# Interface edits in a nanobody against a four helix bundle protein

The target, a four helix bundle protein from a Bacteroidota bacterium, offers the nanobody a largely hydrophobic surface of neighbouring helices, bordered by a short polar loop. Every structure and effect on binding described here comes from computation, not experiment.

Target sequence: MQNQHFISWTETFTQNIMLSTFRTDGNHVERFIHDKLNDSVIYLNKICKKMHESETISGFYNLLCVYVQETKNCLYWYERSLDYELADLNNSRILLNQGKSMLSVLEATLKVINLQEKIN

Starting nanobody: EVQLVESGGGLVQPGGSLRLSCAASGRPGSIFLSAWFRQAPGQEREFVAGILVVFGVYLYADSVRGRFTNSRDNSKNTLYLQMNSLRAEDTAVYYCAALGPVEDQGQPFFQFIIYWGQGTLVTVSS

The two are predicted to dock like this:
């Protein structure tokens, strides 16, 4: 299947993560994990839209750095959600692999952009 | 594998225009980024303009924004850089670059490679 556009991919990925989570009225730790995951999902989508509006490499680079870090944060809290049984283990391997694959593309893109600072 | 061949460089007067072409051949299936870089003598190679397909954006170095336009012709697998209002400081060897996965890798954890063209010289001089 053809890969989705970056904005569409981000929306679908984060939707699938949140759909896999259980509602919780659990203890403080469980609520904290859920809130951190939700916050990360919201922020990731905001950054992605700002990146799409970029016109200069310098502005885009700064946003890409934030997006990479926030993708890592999102995966971290999703893994914590799985560890605390706050998310469905079904298809969790697929979602984790999707996130890690996108990180690989993003980190390769950062490497290419950084070539402007190094002599060949 | 992807092969990139630049053309269209030459000598031009300040204020003039040139259009560079980058023809891609081979199997460029999953190219995530196509870009132009340039390198003047004694300087670092610098990003000029790019089409970041994964992100759906066209990006320019601040020094060329408004003067250079990146575009592509999918029917010819060719990337273009239209350079207008050229200045002496635009003199450089211009390189086409493409980022894509290393072939024969399975998903999801791709290894990536940058393909480079041989370069085309642009000289802006009176």
């Amino acid at each position: 299947m053809q890969n989705q556009h970056f904005i569409s991919w981000t929306e679908t990925f984060t939707q699938n993560i949140m759909l896999s989570t259980f509602r919780t009225d659990g203890n403080h730790v469980e609520r904290f994990i859920h809130d951190k995951l939700n916050d990360s999902v919201i922020y990731l989508n905001k950054i992605c839209k700002k990146m799409h509006e970029s016109e200069t490499i310098s502005g885009f680079y700064n946003l890409l750095c934030v997006y990479v870090q926030e993708t890592k944060n999102c995966l971290y809290w999703y893994e914590r959600s799985l560890d605390y049984e706050l998310a469905d283990l079904n298809n969790s391997r697929i979602l984790l692999n999707q996130g890690k694959s996108m990180l690989s593309v993003l980190e390769a893109t950062l490497k290419v952009i950084n070539l402007q600072e190094k002599i060949n | 594998e992807v092969q990139l061949v630049e053309s269209g460089g030459g000598l031009v007067q300040p204020g003039g225009s040139l259009r560079l072409s980058c023809a891609a051949s081979g199997r460029p299936g999953s190219i995530f980024l196509s870009a132009w870089f340039r390198q003047a003598p004694g300087q670092e190679r610098e990003f000029v303009a790019g089409i970041l397909v994964v992100f759906g954006v066209y990006l320019y170095a601040d020094s060329v924004r408004g003067r250079f336009t990146n575009s592509r012709d999918n029917s010819k697998n060719t990337l273009y850089l239209q350079m207008n209002s050229l200045r002496a400081e635009d003199t450089a060897v211009y390189y086409c670059a493409a980022l894509g996965p290393v072939e024969d890798q399975g998903q999801p954890f791709f290894q990536f490679i940058i393909y480079w063209g041989q370069g085309t010289l642009v000289t802006v001089s009176s």

Residues are numbered sequentially along each chain, not by an antibody scheme. Each step edits the reference, the best design so far, and is compared with it.

## CDR2 and the flanking helix contacts

In this binder, leucine 59 to glutamine is predicted to reduce binding sharply. Leu59, in CDR2, lies against the target's Ser54, Glu55 and Thr56 and the adjoining Ile57 and Phe60. The variant has no reliable pose, but a polar amide plausibly makes a poor cover for Ile57 and Phe60. The starting design remains the reference.

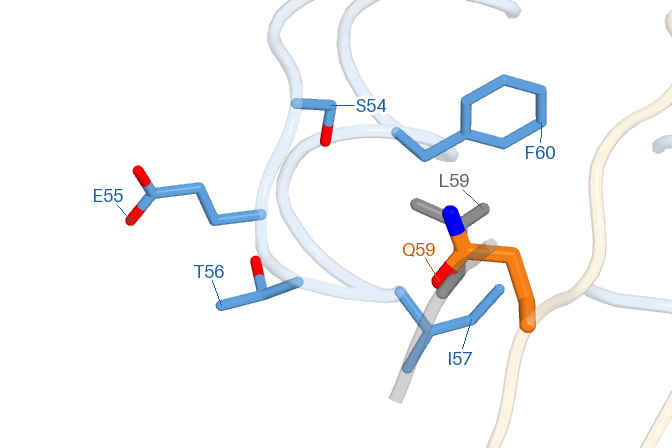
Leucine 59 to glutamine, with the old side chain in gray, the new one in orange, and target residues including Ile57 and Phe60 in blue. In every panel, a dashed line is a polar contact in that particular model; the text goes by what most predictions agree on, which may be fewer bonds.

Changing phenylalanine 112 to isoleucine in CDR3 is expected to make binding weaker. The ring rests on the target's Ser104, Val105 and Ala108. Isoleucine gives up Ser104, and the binder's Pro108 leaves target Ser101, suggesting that the smaller side chain covers too little of this helix.

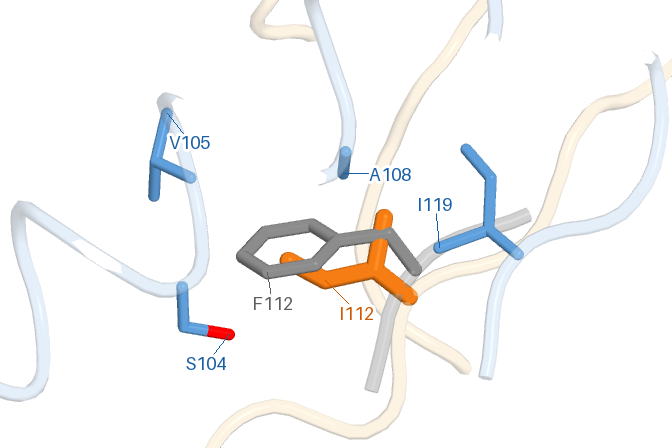
Phenylalanine 112 to isoleucine, with target Ser104, Val105 and Ala108.

For phenylalanine 55 to leucine in CDR2, predicted binding is lower. Phe55 occupies a pocket lined by the target's Phe6, Met51, Phe60, Leu64, Leu106 and Thr109, and its backbone hydrogen bonds to target His52. Leucine retains only Phe6 and Leu106, and the binder's Val57 and Leu59 also lose contacts. Hydrophobicity alone seems insufficient here.

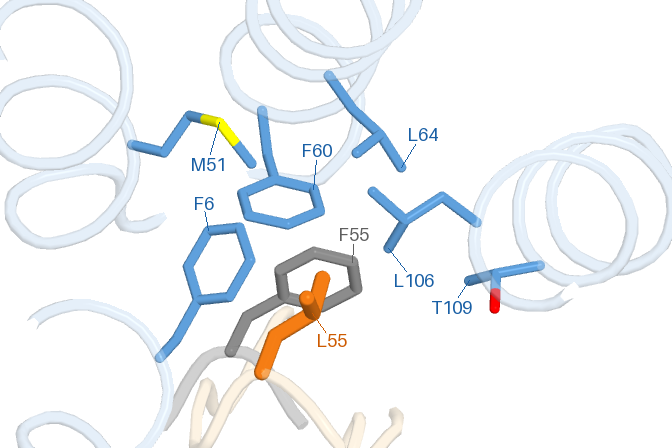
Phenylalanine 55 to leucine, with target Phe6, Phe60 and Leu106.

Against the reference, the phenylalanine 55 to proline variant loses heavily on predicted affinity. It cannot be placed with confidence. Proline removes the ring and constrains the backbone, either of which could unseat CDR2.

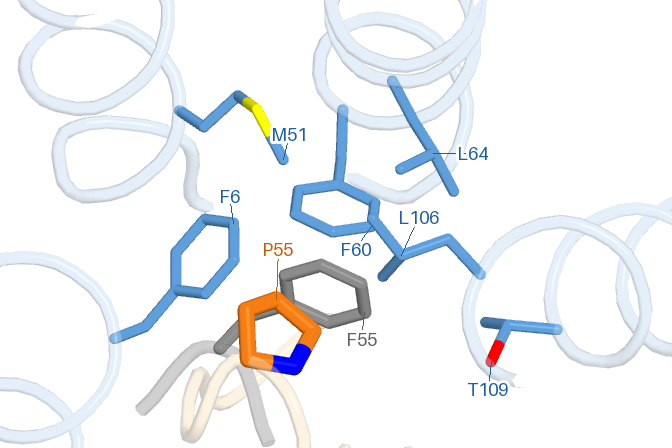
Phenylalanine 55 to proline, with target Phe6, Met51 and Phe60.

Leucine 33 to tyrosine in CDR1 is predicted to impair binding severely. Leu33 touches target Val112, whereas the variant yields no dependable model of the complex. A large ring with a polar tip may not fit against this helix.

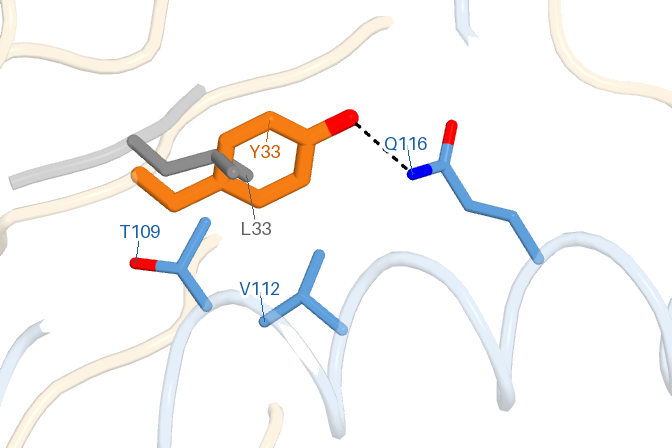
Leucine 33 to tyrosine, with target Thr109, Val112 and Gln116.

In this binder, phenylalanine 112 to tryptophan reduces computed binding. Tryptophan keeps the packing against target Val105 and Ala108 and now hydrogen bonds to Ser104. These contacts do not explain the loss, and they show that an added hydrogen bond need not help.

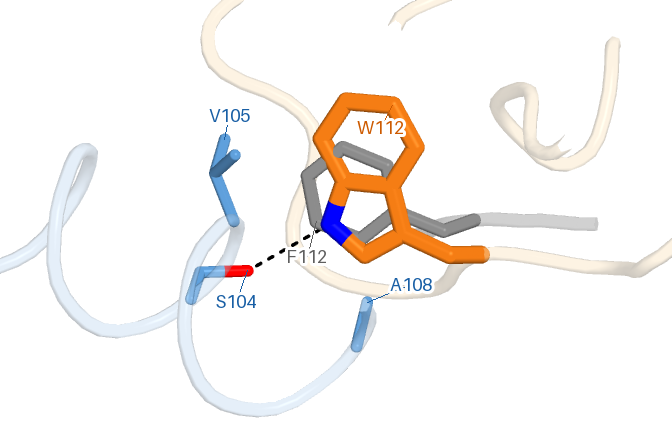
Phenylalanine 112 to tryptophan, with target Ser104, Val105 and Ala108.

Changing phenylalanine 55 to lysine is expected to make binding much weaker. No trustworthy pose emerges. The likely cost is trading the ring for a charge in the hydrophobic pocket around target Met51 and Phe60.

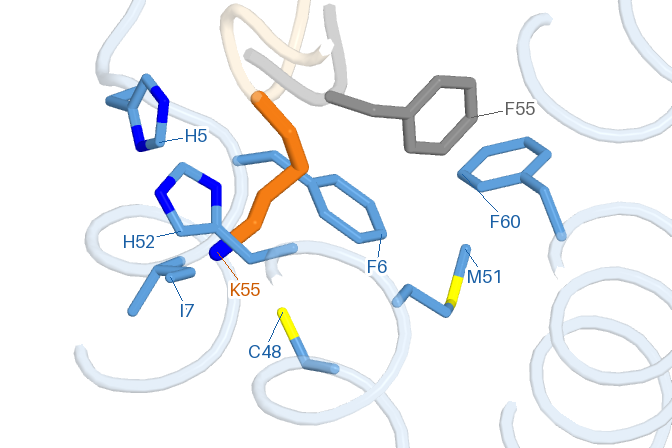
Phenylalanine 55 to lysine, laid onto the earlier design's pose, with target Phe6, Met51, His52 and Phe60.

For leucine 99 to proline in CDR3, predicted binding is far lower. Leu99 covers target Ala108 and Val112, and the variant's placement is uncertain. Proline may both shorten that reach and distort the base of the loop.

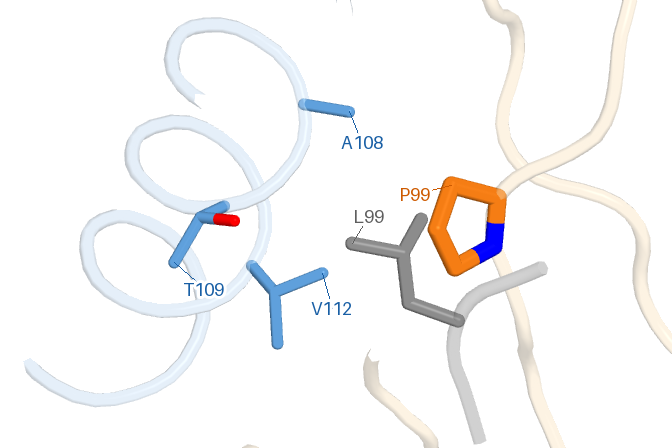
Leucine 99 to proline, with target Ala108, Thr109 and Val112.

## The pocket beneath CDR2 and its rim

Against the reference, still the starting design, the glycine 56 to asparagine variant loses on predicted affinity. Gly56 only grazes target His52. Asparagine meets target His5, but the binder's Val57 parts from His52 and its Leu59 from target Ser54 and Glu55. A side chain here apparently shifts CDR2.

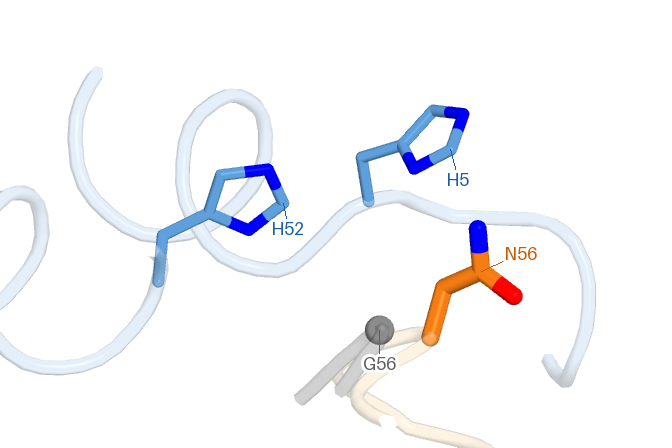
Glycine 56 to asparagine, with target His5 and His52.

Phenylalanine 55 to glycine is predicted to impair binding greatly. The variant has no well-defined pose. Without a side chain, it presumably leaves the pocket empty and the loop more flexible.

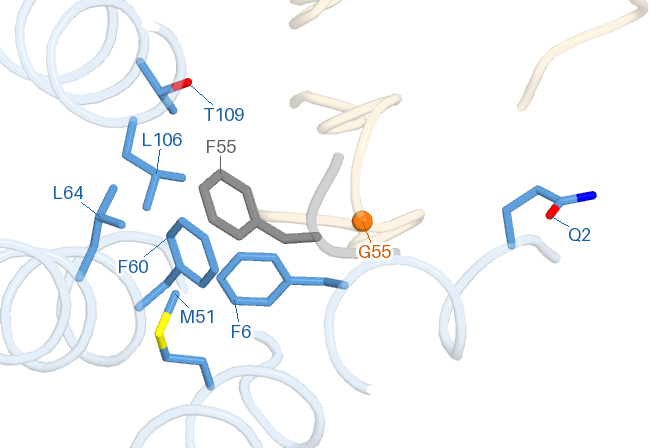
Phenylalanine 55 to glycine, with target Phe6, Phe60 and Leu106.

In this binder, phenylalanine 55 to tyrosine boosts predicted binding. Tyrosine keeps the backbone hydrogen bond to target His52 and the pocket contacts other than Leu64, and it adds a hydrogen bond to target Thr109. The ring appears to preserve the fit while its hydroxyl finds a polar partner in the pocket wall. This variant becomes the reference.

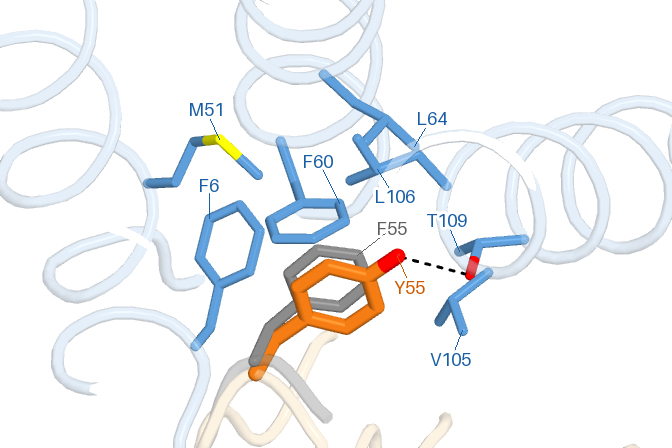
Phenylalanine 55 to tyrosine, with target Phe6, Phe60 and Thr109.

Changing tyrosine 55 to glutamate is expected to make binding much weaker. Glutamate abandons the pocket and its hydrogen bonds for target His5, which the binder's Val54 also now touches. The binder's Val57 loses target Phe60, and its Leu59 loses target Thr56. As with lysine, charge seems unsuited to the pocket, and Tyr55 stays.

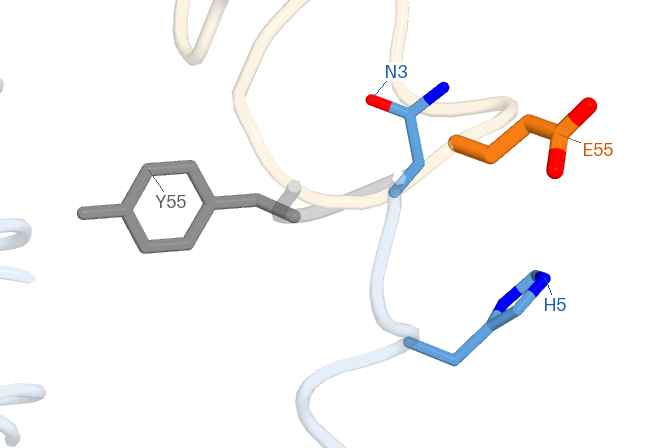
Tyrosine 55 to glutamate, with the old binder laid onto the new pose, beside target Asn3 and His5.

For leucine 52 to phenylalanine in CDR2, predicted binding is higher. Leucine reaches only target Phe60, while phenylalanine also meets Ile57, Thr109 and Ile113. The binder's Leu33 gains contact with Thr109 as well. The larger ring probably fills spare room between the helices, and Phe52 joins Tyr55 in the reference.

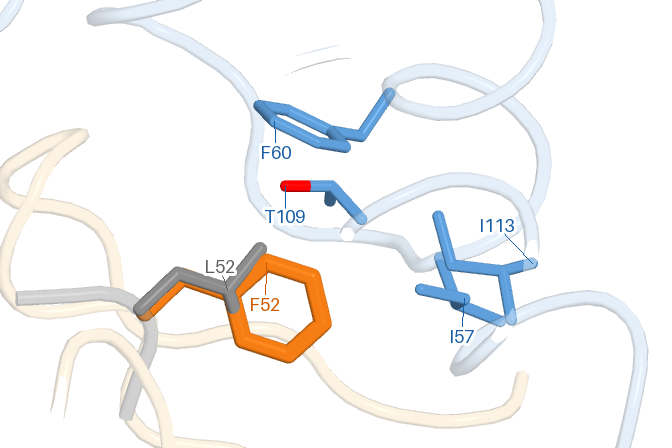
Leucine 52 to phenylalanine, with target Ile57, Phe60, Thr109 and Ile113.

## The helix facing CDR1 and CDR3

Against the reference, the phenylalanine 112 to proline variant loses on predicted affinity. Proline still touches target Ser104, Val105 and Ala108, and the binder's Phe109 and Phe110 gain contacts with target Asn97 and Ser101, respectively. However, framework Tyr60 loses its backbone hydrogen bond to target Glu55. A reshaped CDR3 may disturb the fit elsewhere, though the contacts leave the cause unclear.

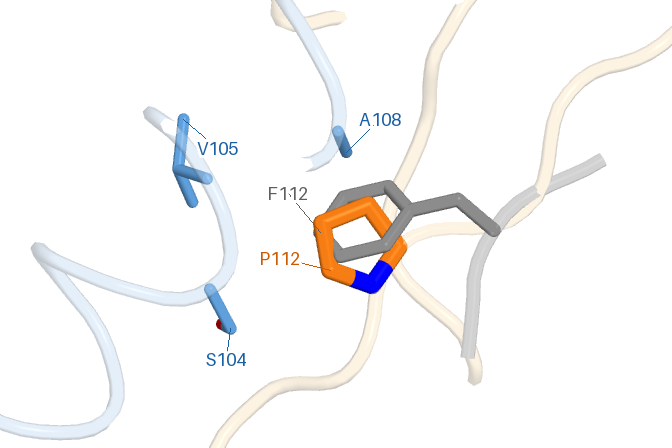
Phenylalanine 112 to proline, with target Ser104, Val105 and Ala108.

Leucine 33 to isoleucine makes essentially no difference to predicted binding. Both side chains touch target Thr109 and Val112, consistent with their similar size and chemistry. The binder's Phe110 gains target Ser101 without evident benefit, and the reference keeps leucine.

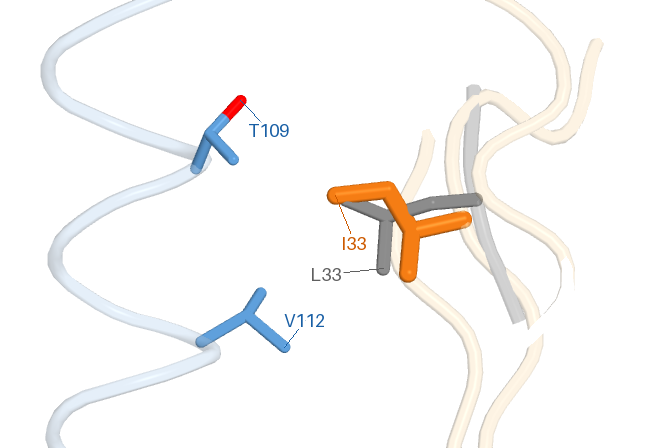
Leucine 33 to isoleucine, with target Thr109 and Val112.

In this binder, isoleucine 114 to glutamate in CDR3 boosts predicted binding. Isoleucine touches target Val112 and Leu115, and glutamate only Val112. Elsewhere, the binder's Gln107, Phe109 and Phe110 gain target Trp9, Val105 and Lys100, respectively, while its Leu33 loses Val112 and its Phe52 loses Ile57. The benefit may come from CDR3 settling differently. Nearby target Lys111 could also favor a negative charge, although no salt bridge is modelled. Glu114 is carried forward.

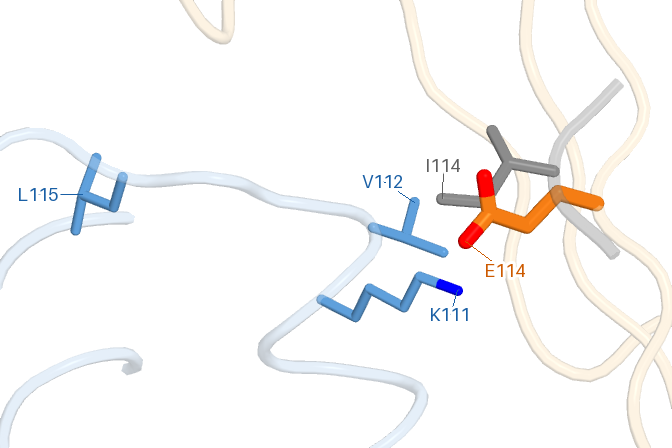
Isoleucine 114 to glutamate, with target Lys111, Val112 and Leu115.

Changing phenylalanine 110 to leucine in CDR3 is expected to make binding weaker. The ring spreads across target Asn97, Lys100 and Ser101, whereas leucine merely brushes Ser101 and Ser104. Even this polar stretch seems to reward a broad, flat side chain.

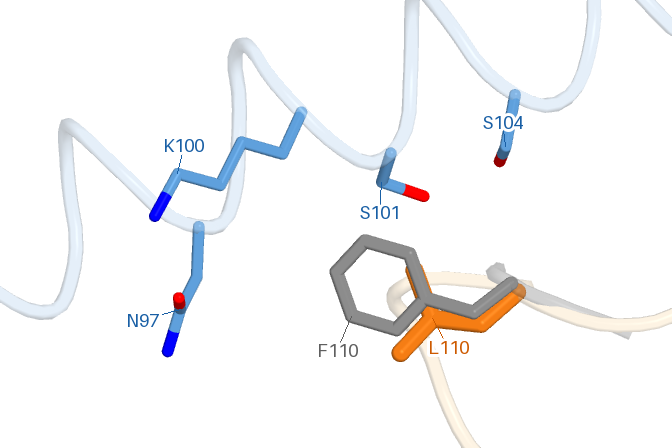
Phenylalanine 110 to leucine, with target Asn97, Lys100, Ser101 and Ser104.

For leucine 33 to phenylalanine, predicted binding is lower. Leucine now touches only target Thr109, and phenylalanine adds Val112, so lost contact is not the explanation. Together with the tyrosine and isoleucine steps, this suggests a site that suits a medium aliphatic side chain better than a ring. The reference is unchanged.

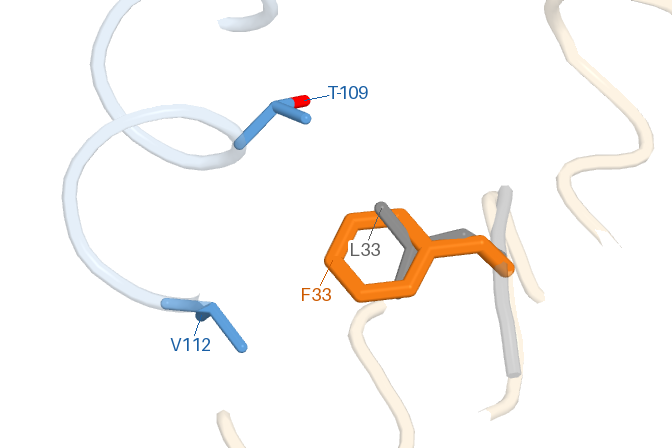
Leucine 33 to phenylalanine, with target Thr109 and Val112.

## The whole interface

The best design combines phenylalanine 55 to tyrosine, leucine 52 to phenylalanine and isoleucine 114 to glutamate. Its predicted binding is far better than that of the starting design, and its interface is modelled with confidence.

Final nanobody: EVQLVESGGGLVQPGGSLRLSCAASGRPGSIFLSAWFRQAPGQEREFVAGIFVVYGVYLYADSVRGRFTNSRDNSKNTLYLQMNSLRAEDTAVYYCAALGPVEDQGQPFFQFIEYWGQGTLVTVSS

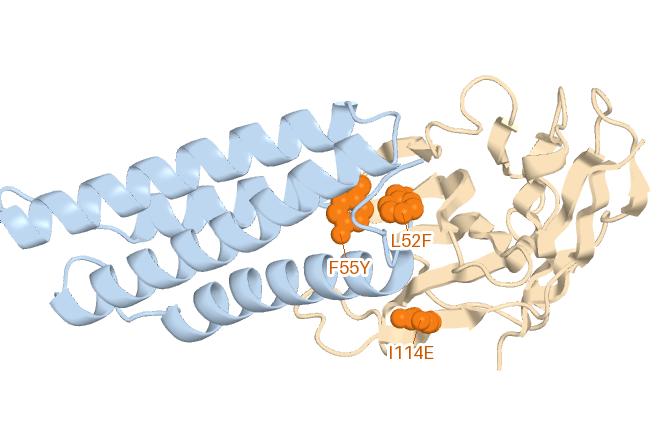
The final complex, with the target in pale blue, the binder in pale orange and the side chains that differ from the start as orange spheres.

The predictions favor a binder anchored by aromatic residues in CDR2. Tyrosine at position 55 fills the hydrophobic pocket and hydrogen bonds to target Thr109, while phenylalanine at 52 spans target Phe60 and Ile113. Beside them, glycine is preferred at 56, and leucine at 59 covers the target's loop. Along the helix facing CDR1 and CDR3, the favored binder residues are leucine or isoleucine at 33, leucine at 99, phenylalanine at 110 and 112, and glutamate at 114.

The predictions disfavor charged or other nonaromatic residues at binder position 55, amides at 56 and 59, aromatic rings at 33, and proline at 55, 99 or 112. They also argue against trading the ring at 110 or 112 for an aliphatic side chain, or enlarging the one at 112 to tryptophan.